Student: A tryptophan sits on a helix at this site on PyrR, the bifunctional pyr operon regulator and uracil phosphoribosyltransferase from Myxococcia.

The target sequence is: MLDRTDLDQVLRSLADEVLALPWPHDPATFPWLVGIRSGGVAVAEELAAMLTVALGFAPQVGALDITLYRDDMWLKGPRAAEGQTALPGDLTGRRVVLVDDVLYTGRTVRAALNALVDFGRPRAVALAVLLDRGGRELPIAADAVGHVLAVPPGDKIQVRCDARGRLHSVVQVPVDAGSPAKVVSP

The starting 65-residue minibinder is: SREERFKELKRDFRKRFKKEVRKIIRKAKEKGSFNSKEFNEELKKLLEKMWEEWQEKKEKFEASQ

Computed backbone of the complex, before any changes:
């Protein structure tokens, strides 16, 4: 669906939208980028790298495990791959940019917002997503969007990383599991 | 109804689960870090414990219906 060259452009667009937020750009008050495990962390790290070039300092990057806050946790149990929460500190009074790879129904973001309140009371929270595929089931929108995709209901979007954990490609997996995955242009 | 009883069971379990999570987070906040090995190990142990307890409660509920 998207290759690495496409992803470079999408990441630059996302970085520009984060910089356009009506917030100061100094090291002391710049928002912490908090990636939602698992796919959002790679996005947050690459976003931070792009922002570092523009800002002249590295934004703080954290990771948030939302397994405890998902509605389906008690149906499926803890995943072997649940990541670790790693936040720079108490969120109270901080501006936070939640970062995710794909915005779909909004249920992941709802779980992330619920998780954040247990770690402090942020001054403000914005949402940055690499891809918005539509299909909302909750009144949730991103403040910064890298790219908008038109995706058929039921199809899956996978953001894939390379062996180093960097963004590599985006693939669409059709609802018919017998069909091959394909790469589509933005 | 059975469906209503199950929803109530899930709600009560979720409430207790959240209390336990918040205790762990509060302890980590007092130590000033949410990225320590101890913090993440405590959460992992709680998840495993709560999952085992949930399976037992679910089995008892199904057996009593």
């Amino acid at each position: 669906m998207l290759d690495r060259t496409d992803l470079d452009q999408v990441l630059r667009s996302l970085a520009d939208e984060v910089l356009a937020l009506p917030w100061p750009h100094d090291p002391a008050t710049f928002p912490w980028l908090v990636g939602i495990r698992s796919g959002g962390v790679a996005v947050a790290e690459e976003l931070a790298a792009m922002l570092t070039v523009a800002l002249g300092f590295a934004p703080q990057v954290g990771a948030l495990d939302i397994t405890l806050y998902r509605d389906d946790m008690w149906l499926k149990g803890p995943r072997a791959a649940e990541g670790q929460t790693a936040l720079p500190g108490d969120l109270t009074g901080r501006r936070v940019v939640l970062v995710d790879d794909v915005l779909y129904t909004g249920r992941t973001v709802r779980a992330a917002l619920n998780a954040l309140v247990d770690f402090g009371r942020p001054r403000a929270v914005a949402l940055a997503v690499l891809l918005d595929r539509g299909g909302r089931e909750l009144p949730i929108a991103a403040d910064a969007v890298g790219h908008v995709l038109a995706v058929p209901p039921g199809d899956k979007i996978q953001v894939r990383c390379d062996a180093r954990g960097r963004l590599h490609s985006v693939v669409q997996v059709p609802v018919d599991a017998g069909s091959p995955a394909k790469v589509v242009s933005p | 109804s059975r469906e209503e009883r199950f929803k109530e069971l899930k709600r009560d379990f979720r409430k207790r689960f959240k209390k336990e999570v918040r205790k762990i987070i509060r302890k980590a906040k007092e130590k000033g870090s949410f990225n320590s090995k101890e913090f993440n190990e405590e959460l992992k142990k709680l998840l495993e414990k709560m999952w085992e307890e949930w399976q037992e409660k679910k089995e008892k509920f199904e057996a009593s219906q």

How do they meet?

Tutor: Every complex here is a model, and every binding outcome is computed rather than measured. Both binder helices touch that tryptophan, Trp74, and the target's Leu68, while their connecting loop lies against the target's Ala86 and Leu87. Among the residues we discuss, those numbered above 60 are the target's and the rest are the binder's.

Student: The starting design is our baseline. What does K10R+I25F+F39K do? Lys10 touches Trp74, Ile25 meets Asp118 and Phe119, and Phe39 meets Thr85 and Phe119.

Tutor: Predicted affinity falls, and no reliable pose emerges. Lysine probably suits Phe119's nonpolar surface poorly, though any of the edits could contribute.

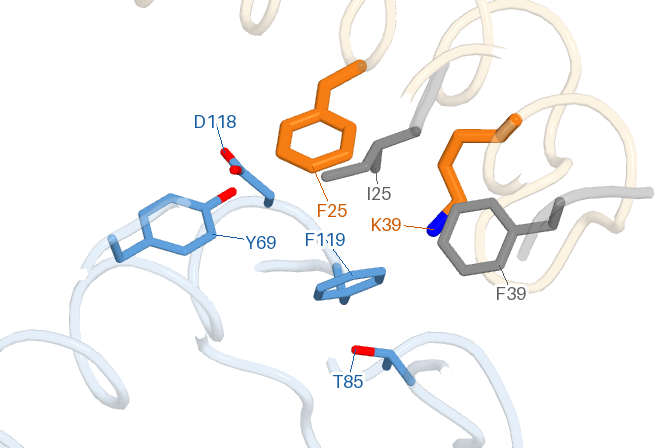
I25F+F39K near target Thr85, Asp118 and Phe119, with old side chains gray, new ones orange and target residues blue. Each close-up shows one of several predicted models, with close polar atoms joined by dashes; the discussion ignores those that don't recur across predictions.

Student: And R22K+N40Y+Q55Y? Arg22 forms a salt bridge with Asp118, Asn40 touches Gln84 and hydrogen-bonds to Thr85's backbone, and Gln55 has no regular partner.

Tutor: Predicted affinity is lower, with the binder's placement uncertain. Tyrosine may be too long to reproduce asparagine's hydrogen bond.

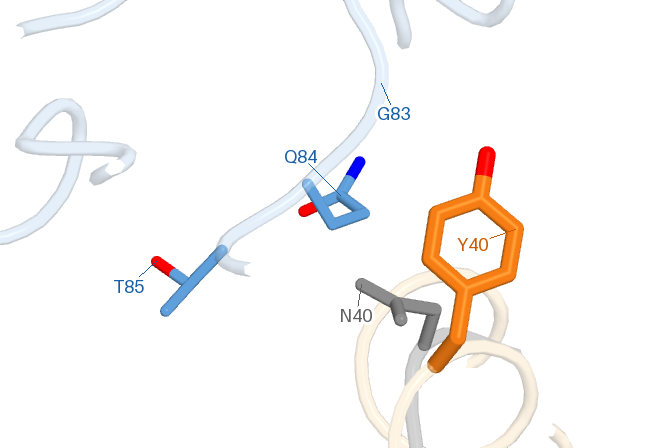
N40Y near target Gln84 and Thr85.

Student: F34L+N35A changes the loop, where Phe34 rests against Leu87, Gly89 and Phe119, and Asn35 against Ala86. What happens?

Tutor: Predicted affinity rises, making this the baseline. Both positions keep their partners, and Leu34 adds a backbone-to-backbone hydrogen bond with Leu87. Lys29 now touches Phe119 and bonds to its backbone, although Trp54 loses its hydrogen bond to Trp74. Smaller side chains may let the loop settle closer.

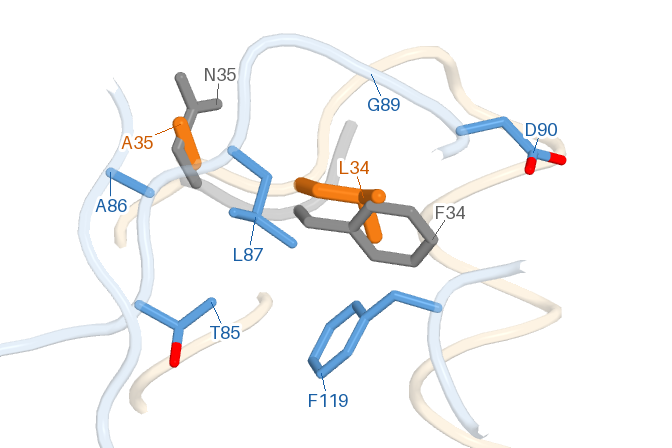
F34L+N35A near target Ala86, Leu87, Gly89 and Phe119.

Student: What about K18R+K19R+W51F? Neither lysine has a lasting contact, while Trp51 lies along Trp74, Lys76, Gly77 and Pro78.

Tutor: The step is predicted to be tolerated, with little change, so the baseline stays. Phe51 keeps only Gly77 and Pro78. Arg18 reaches Tyr69, Asn114's backbone and Asp118's charge, while Arg19 stays free. Gains and losses may cancel.

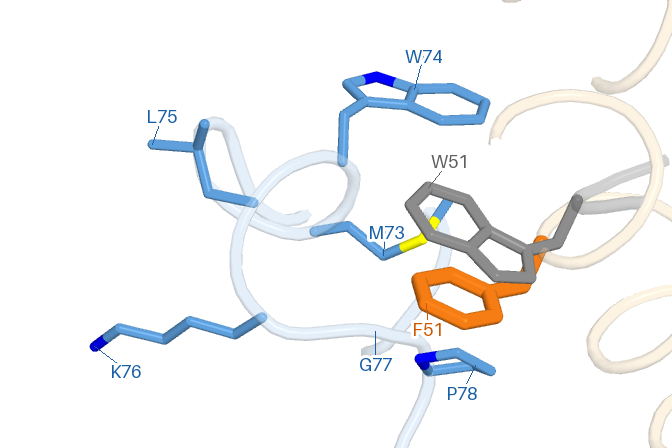
W51F beside the target stretch from Met73 to Pro78.

Student: V21R+L34N+N40F alters Val21, which starts out against Leu68, along with Leu34 by Leu87 and Asn40 by Thr85. How does it fare?

Tutor: Predicted affinity falls sharply, leaving no dependable pose. Polar groups replace nonpolar ones, and phenylalanine cannot make asparagine's side-chain hydrogen bond, so several causes are plausible.

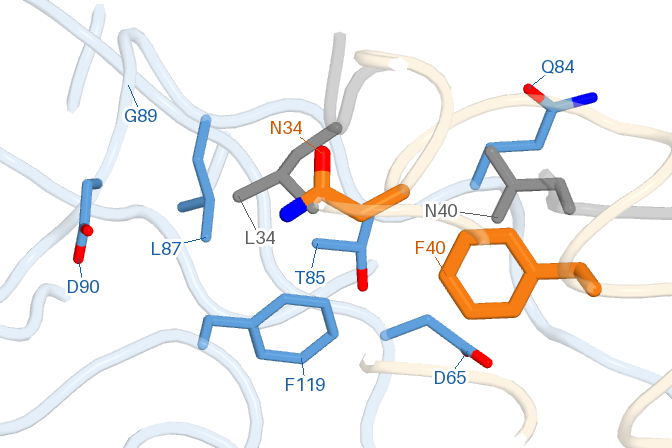
L34N+N40F near target Gln84, Thr85, Leu87 and Phe119.

Student: And F13W+R14K+L34V? Phe13 and Arg14 touch Trp74, while Leu34 meets Leu87, Gly89 and Phe119.

Tutor: It is predicted to be very damaging, and the docking is unresolved. Valine might fall short of leucine's partners, or tryptophan might crowd Trp74.

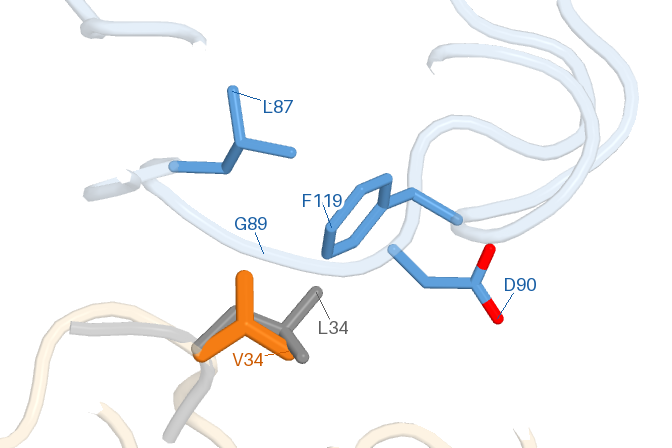
L34V near target Leu87, Gly89 and Phe119.

Student: What of R22Y+W54M, at the salt bridge to Asp118 and a contact with Trp74?

Tutor: Predicted affinity falls. Met54 still touches Trp74, but Tyr22 only grazes Asp118. Losing arginine's charge pairing may matter, even though Lys18 now pairs with Asp118.

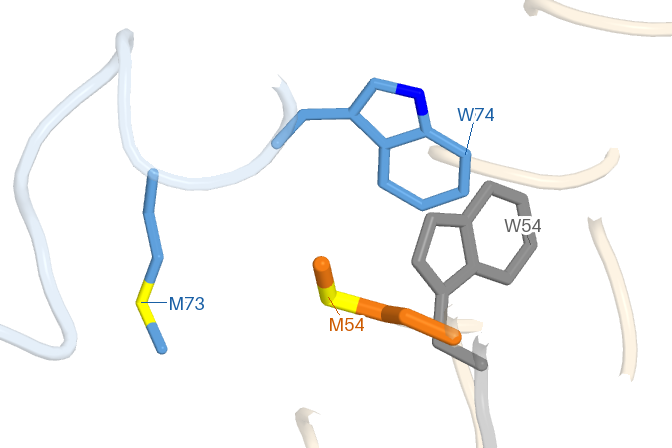
W54M near target Met73 and Trp74.

Student: In R14I+K18R+L47Y, Arg14 touches Trp74, Lys18 is unengaged, and Leu47 meets Leu68, Met73 and Pro78. What follows?

Tutor: Predicted affinity is higher, and this becomes the baseline. Tyr47 keeps leucine's partners, adds Thr67, Trp74 and Gly77, and hydrogen-bonds to the backbones of Met73 and Gly77. Ile14 retains Trp74, while Arg18 meets Tyr69 and bonds to Leu68's backbone. A ring with a polar tip seems well suited to nonpolar side chains bordered by available backbone, but no step isolates it.

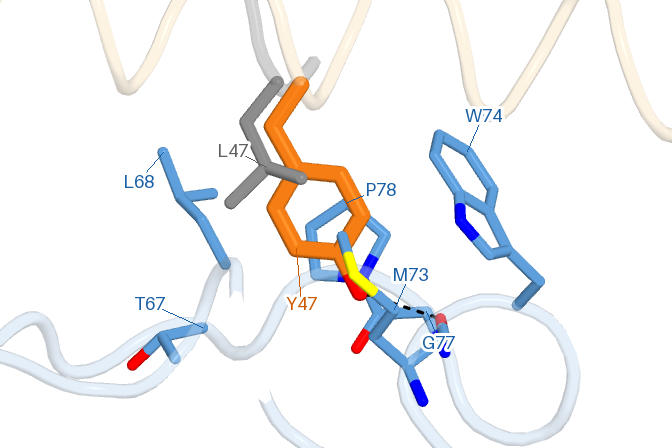
L47Y among target Leu68, Met73, Trp74, Gly77 and Pro78.

Student: How about E20Q+K29A+W54M? Glu20 has no stable partner, Lys29 engages Asp90's charge and Phe119, and Trp54 touches Trp74.

Tutor: Predicted affinity is much lower. Gln20 and Ala29 make no lasting contact, while Met54 keeps Trp74. Removing lysine's salt bridge and backbone hydrogen bond is a likely cost.

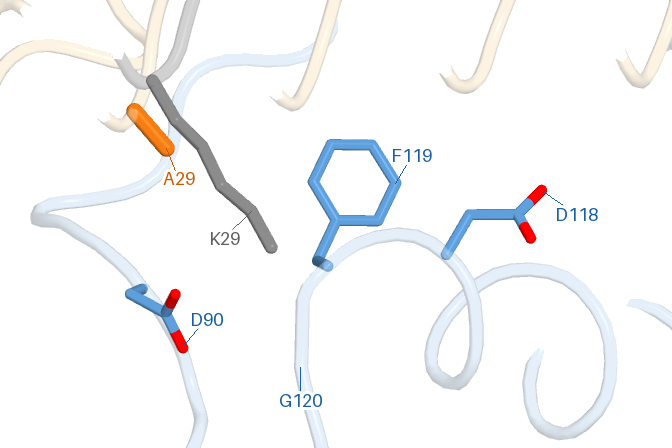
K29A near target Asp90 and Phe119.

Student: K10L+R22Y+Y47K replaces the now unengaged Lys10, Arg22 at Asp118, and Tyr47 in its pocket by Met73. What is predicted?

Tutor: A steep fall in predicted affinity, without a trustworthy pose. Giving up both the salt bridge and the ring's packing could explain it.

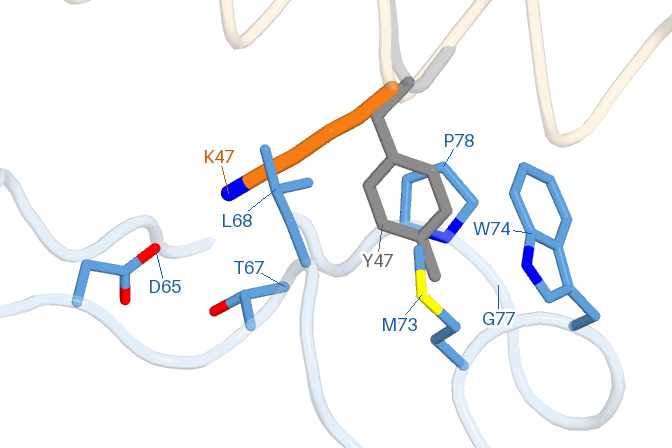
Y47K laid onto the earlier design's pose, near target Asp65, Leu68 and Met73.

Student: And S33A+M50G+W54M? Ser33 is a loop residue without a regular partner, while Met50 and Trp54 touch Trp74.

Tutor: This is predicted to be advantageous and becomes the baseline. Ala33 stays free, Gly50 hardly reaches Trp74, and Met54 keeps that contact. Val21 regains Leu68, and Tyr47 adds Ala81. Less bulk may let the helices settle, but the contacts offer no clear explanation, and W54M also appears in steps with lower predicted affinity.

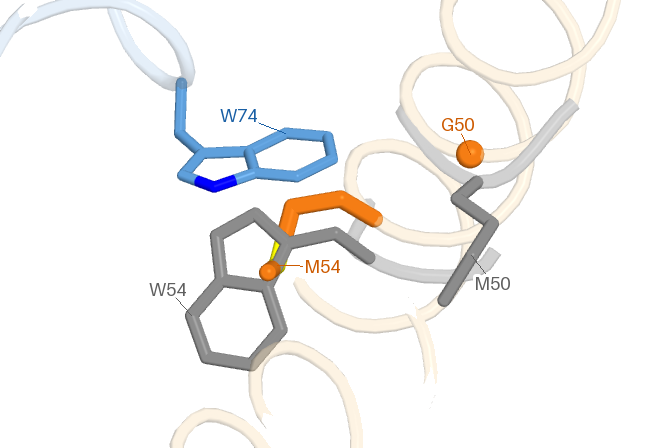
M50G+W54M beside target Trp74.

Student: What does I25R+N40T+Y47R do? Ile25 meets Asp118 and Phe119, Asn40 bonds to Thr85, and Tyr47 bonds to Met73 and Gly77.

Tutor: Predicted affinity falls a long way, and the binder has no convincing placement. The arginines probably bring charge into spots better served by neutral packing.

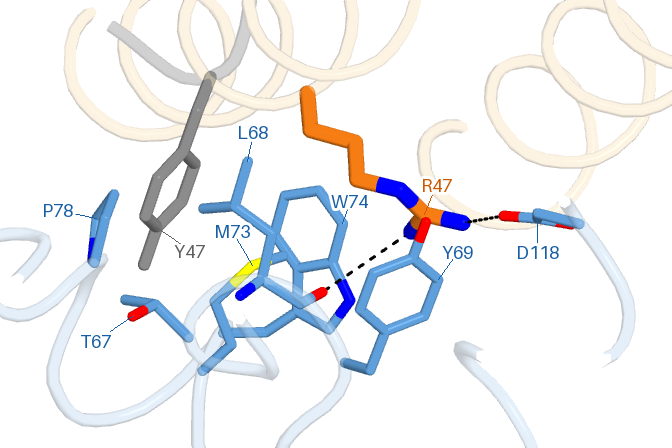
Y47R near target Leu68, Met73, Trp74 and Pro78.

Student: I25F+W51L changes that same isoleucine and Trp51, which spans Trp74 through Pro78. How does that go?

Tutor: Predicted affinity is far lower, and the binder shifts. Phe25 meets Asp90 and Phe119, Leu51 moves to Leu68 and Ala81, and Ile14 and Phe17 lose Trp74 as other residues reach it. Shape apparently matters even when side chains stay nonpolar.

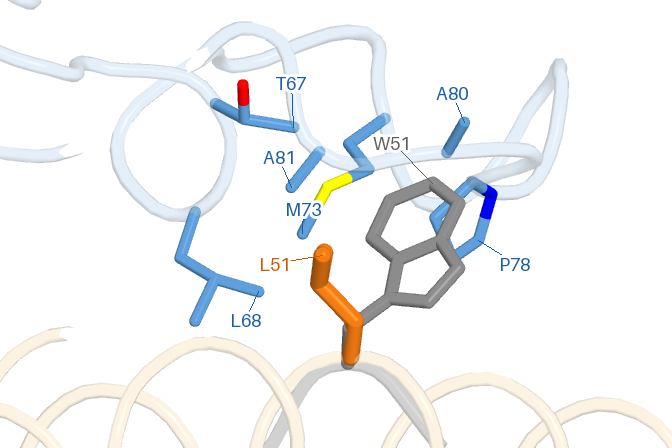
W51L near target Leu68, Pro78 and Ala81, with the old binder laid onto the new pose.

Student: What about F17M+A35S+Y47K? Phe17 touches Met73 and Trp74, Ala35 touches Ala86, and Tyr47 fills its pocket.

Tutor: It is predicted to be strongly damaging. Met17 loses Met73, while Ser35 keeps Ala86. Lys47 pairs with Asp65 and retains some packing, but lacks tyrosine's backbone hydrogen bonds. The new salt bridge seems insufficient compensation.

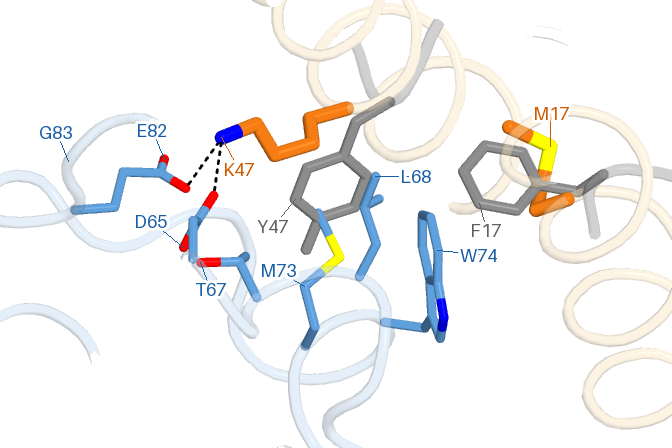
F17M+Y47K near target Asp65, Leu68, Met73 and Trp74.

Student: And R22F+A35L, where Arg22 rests against Asp118 and Ala35 against Ala86?

Tutor: Predicted affinity falls steeply, with no credible pose. Leucine may crowd the loop, and phenylalanine offers the acidic Asp118 no complementary charge.

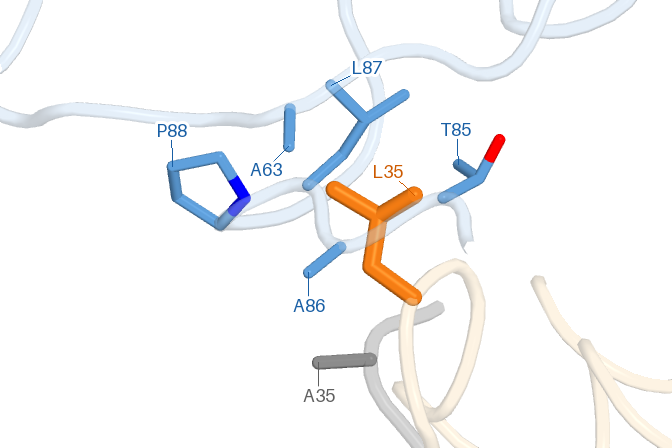
A35L laid onto the earlier design's pose, near target Ala86, Leu87 and Pro88.

Student: R18I+K29A+L34R involves Arg18 at Leu68 and Tyr69, Lys29 at Asp90 and Phe119, and Leu34 at Leu87. What results?

Tutor: Predicted affinity is much lower, and the arrangement is uncertain. Plausibly, removing basic side chains from the first helix and putting charge on a nonpolar patch both hurt.

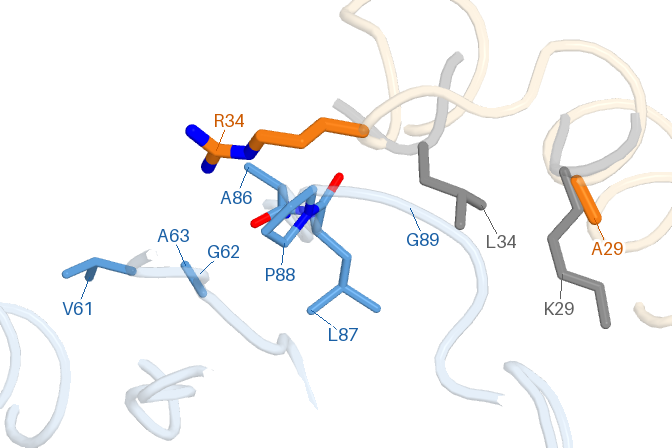
K29A+L34R laid onto the earlier design's pose, near target Ala86, Leu87 and Gly89.

Student: How does F17M+F39L+Y47K fare? Phe17 and Tyr47 both meet Met73 and Trp74, while Phe39 meets Thr85 and Phe119.

Tutor: Predicted affinity falls greatly. Met17 keeps only Trp74, Lys47 again pairs with Asp65, and Leu39 loses steady contact. Lost aromatic packing is a likely cause, though the shared F17M+Y47K obscures what F39L contributes.

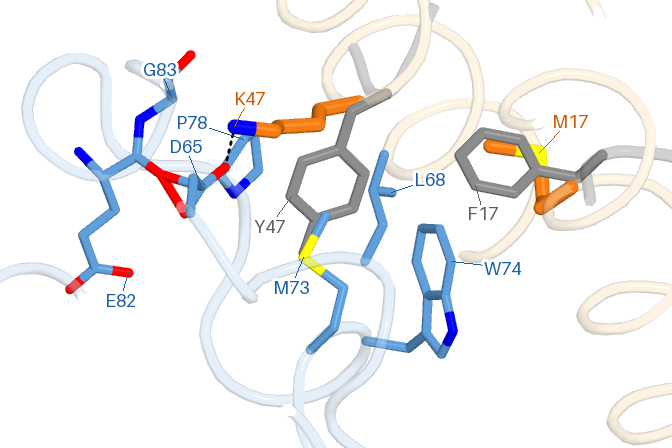
F17M+Y47K near target Asp65, Met73, Trp74 and Pro78.

Student: And K29D+F39M+Q55L? Lys29 lies against Asp90 and Phe119, Phe39 against Thr85 and Phe119, and Gln55 just brushes Trp74.

Tutor: The step is predicted to be severely damaging, with no reliable complex. Asp29 may repel Asp90, and methionine may replace the ring poorly.

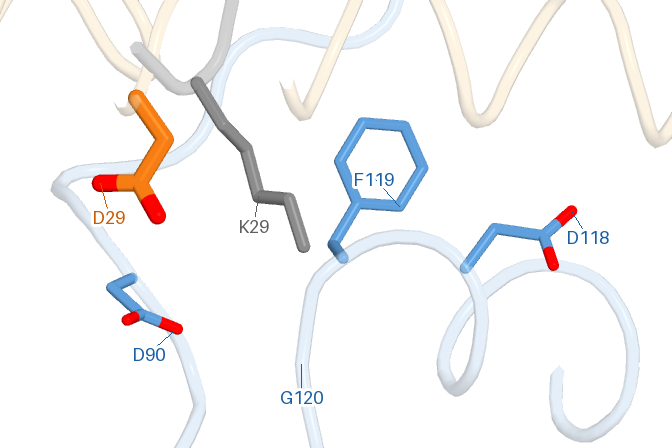
K29D near target Asp90, Asp118 and Phe119.

Student: Which design comes out best overall?

Tutor: The one carrying F34L+N35A, R14I+K18R+L47Y and S33A+M50G+W54M. Its predicted affinity is far higher than the starting design's, and its interface is modelled with confidence.

Its sequence is: SREERFKELKRDFIKRFRKEVRKIIRKAKEKGALASKEFNEELKKLYEKGWEEMQEKKEKFEASQ

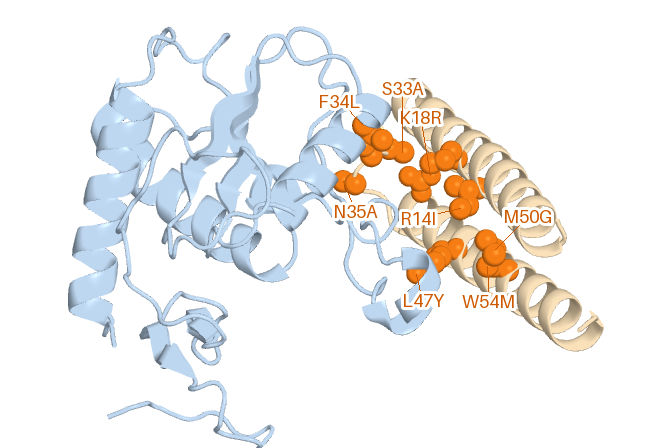
The whole final complex, with the target pale blue, the binder pale orange and side chains that differ from the start as orange spheres.

Student: So what does this target want from a binder?

Tutor: Since edits come in groups, individual preferences are inferences. The predictions favor nonpolar cover around the target's Trp74, supplied by binder Phe13, Ile14, Phe17, Trp51 and Met54, with Val21 and Leu43 against Leu68. Tyr47 links those patches, combining a broad ring with hydrogen bonds to the target's backbone.

Around the target's Phe119, they favor Ile25, Leu34 and Phe39 for packing, with a small Ala35 in the loop and Asn40 bonding to Thr85. Long basic side chains suit the first helix: Arg18 by Tyr69, Arg22 by Asp118 and Lys29 by Asp90.

They disfavor combinations that put charge at binder positions 21, 25, 34, 39 or 47, place aromatic rings at 22 or 40, add bulk at 25 or 35, or remove the positive charge at 29.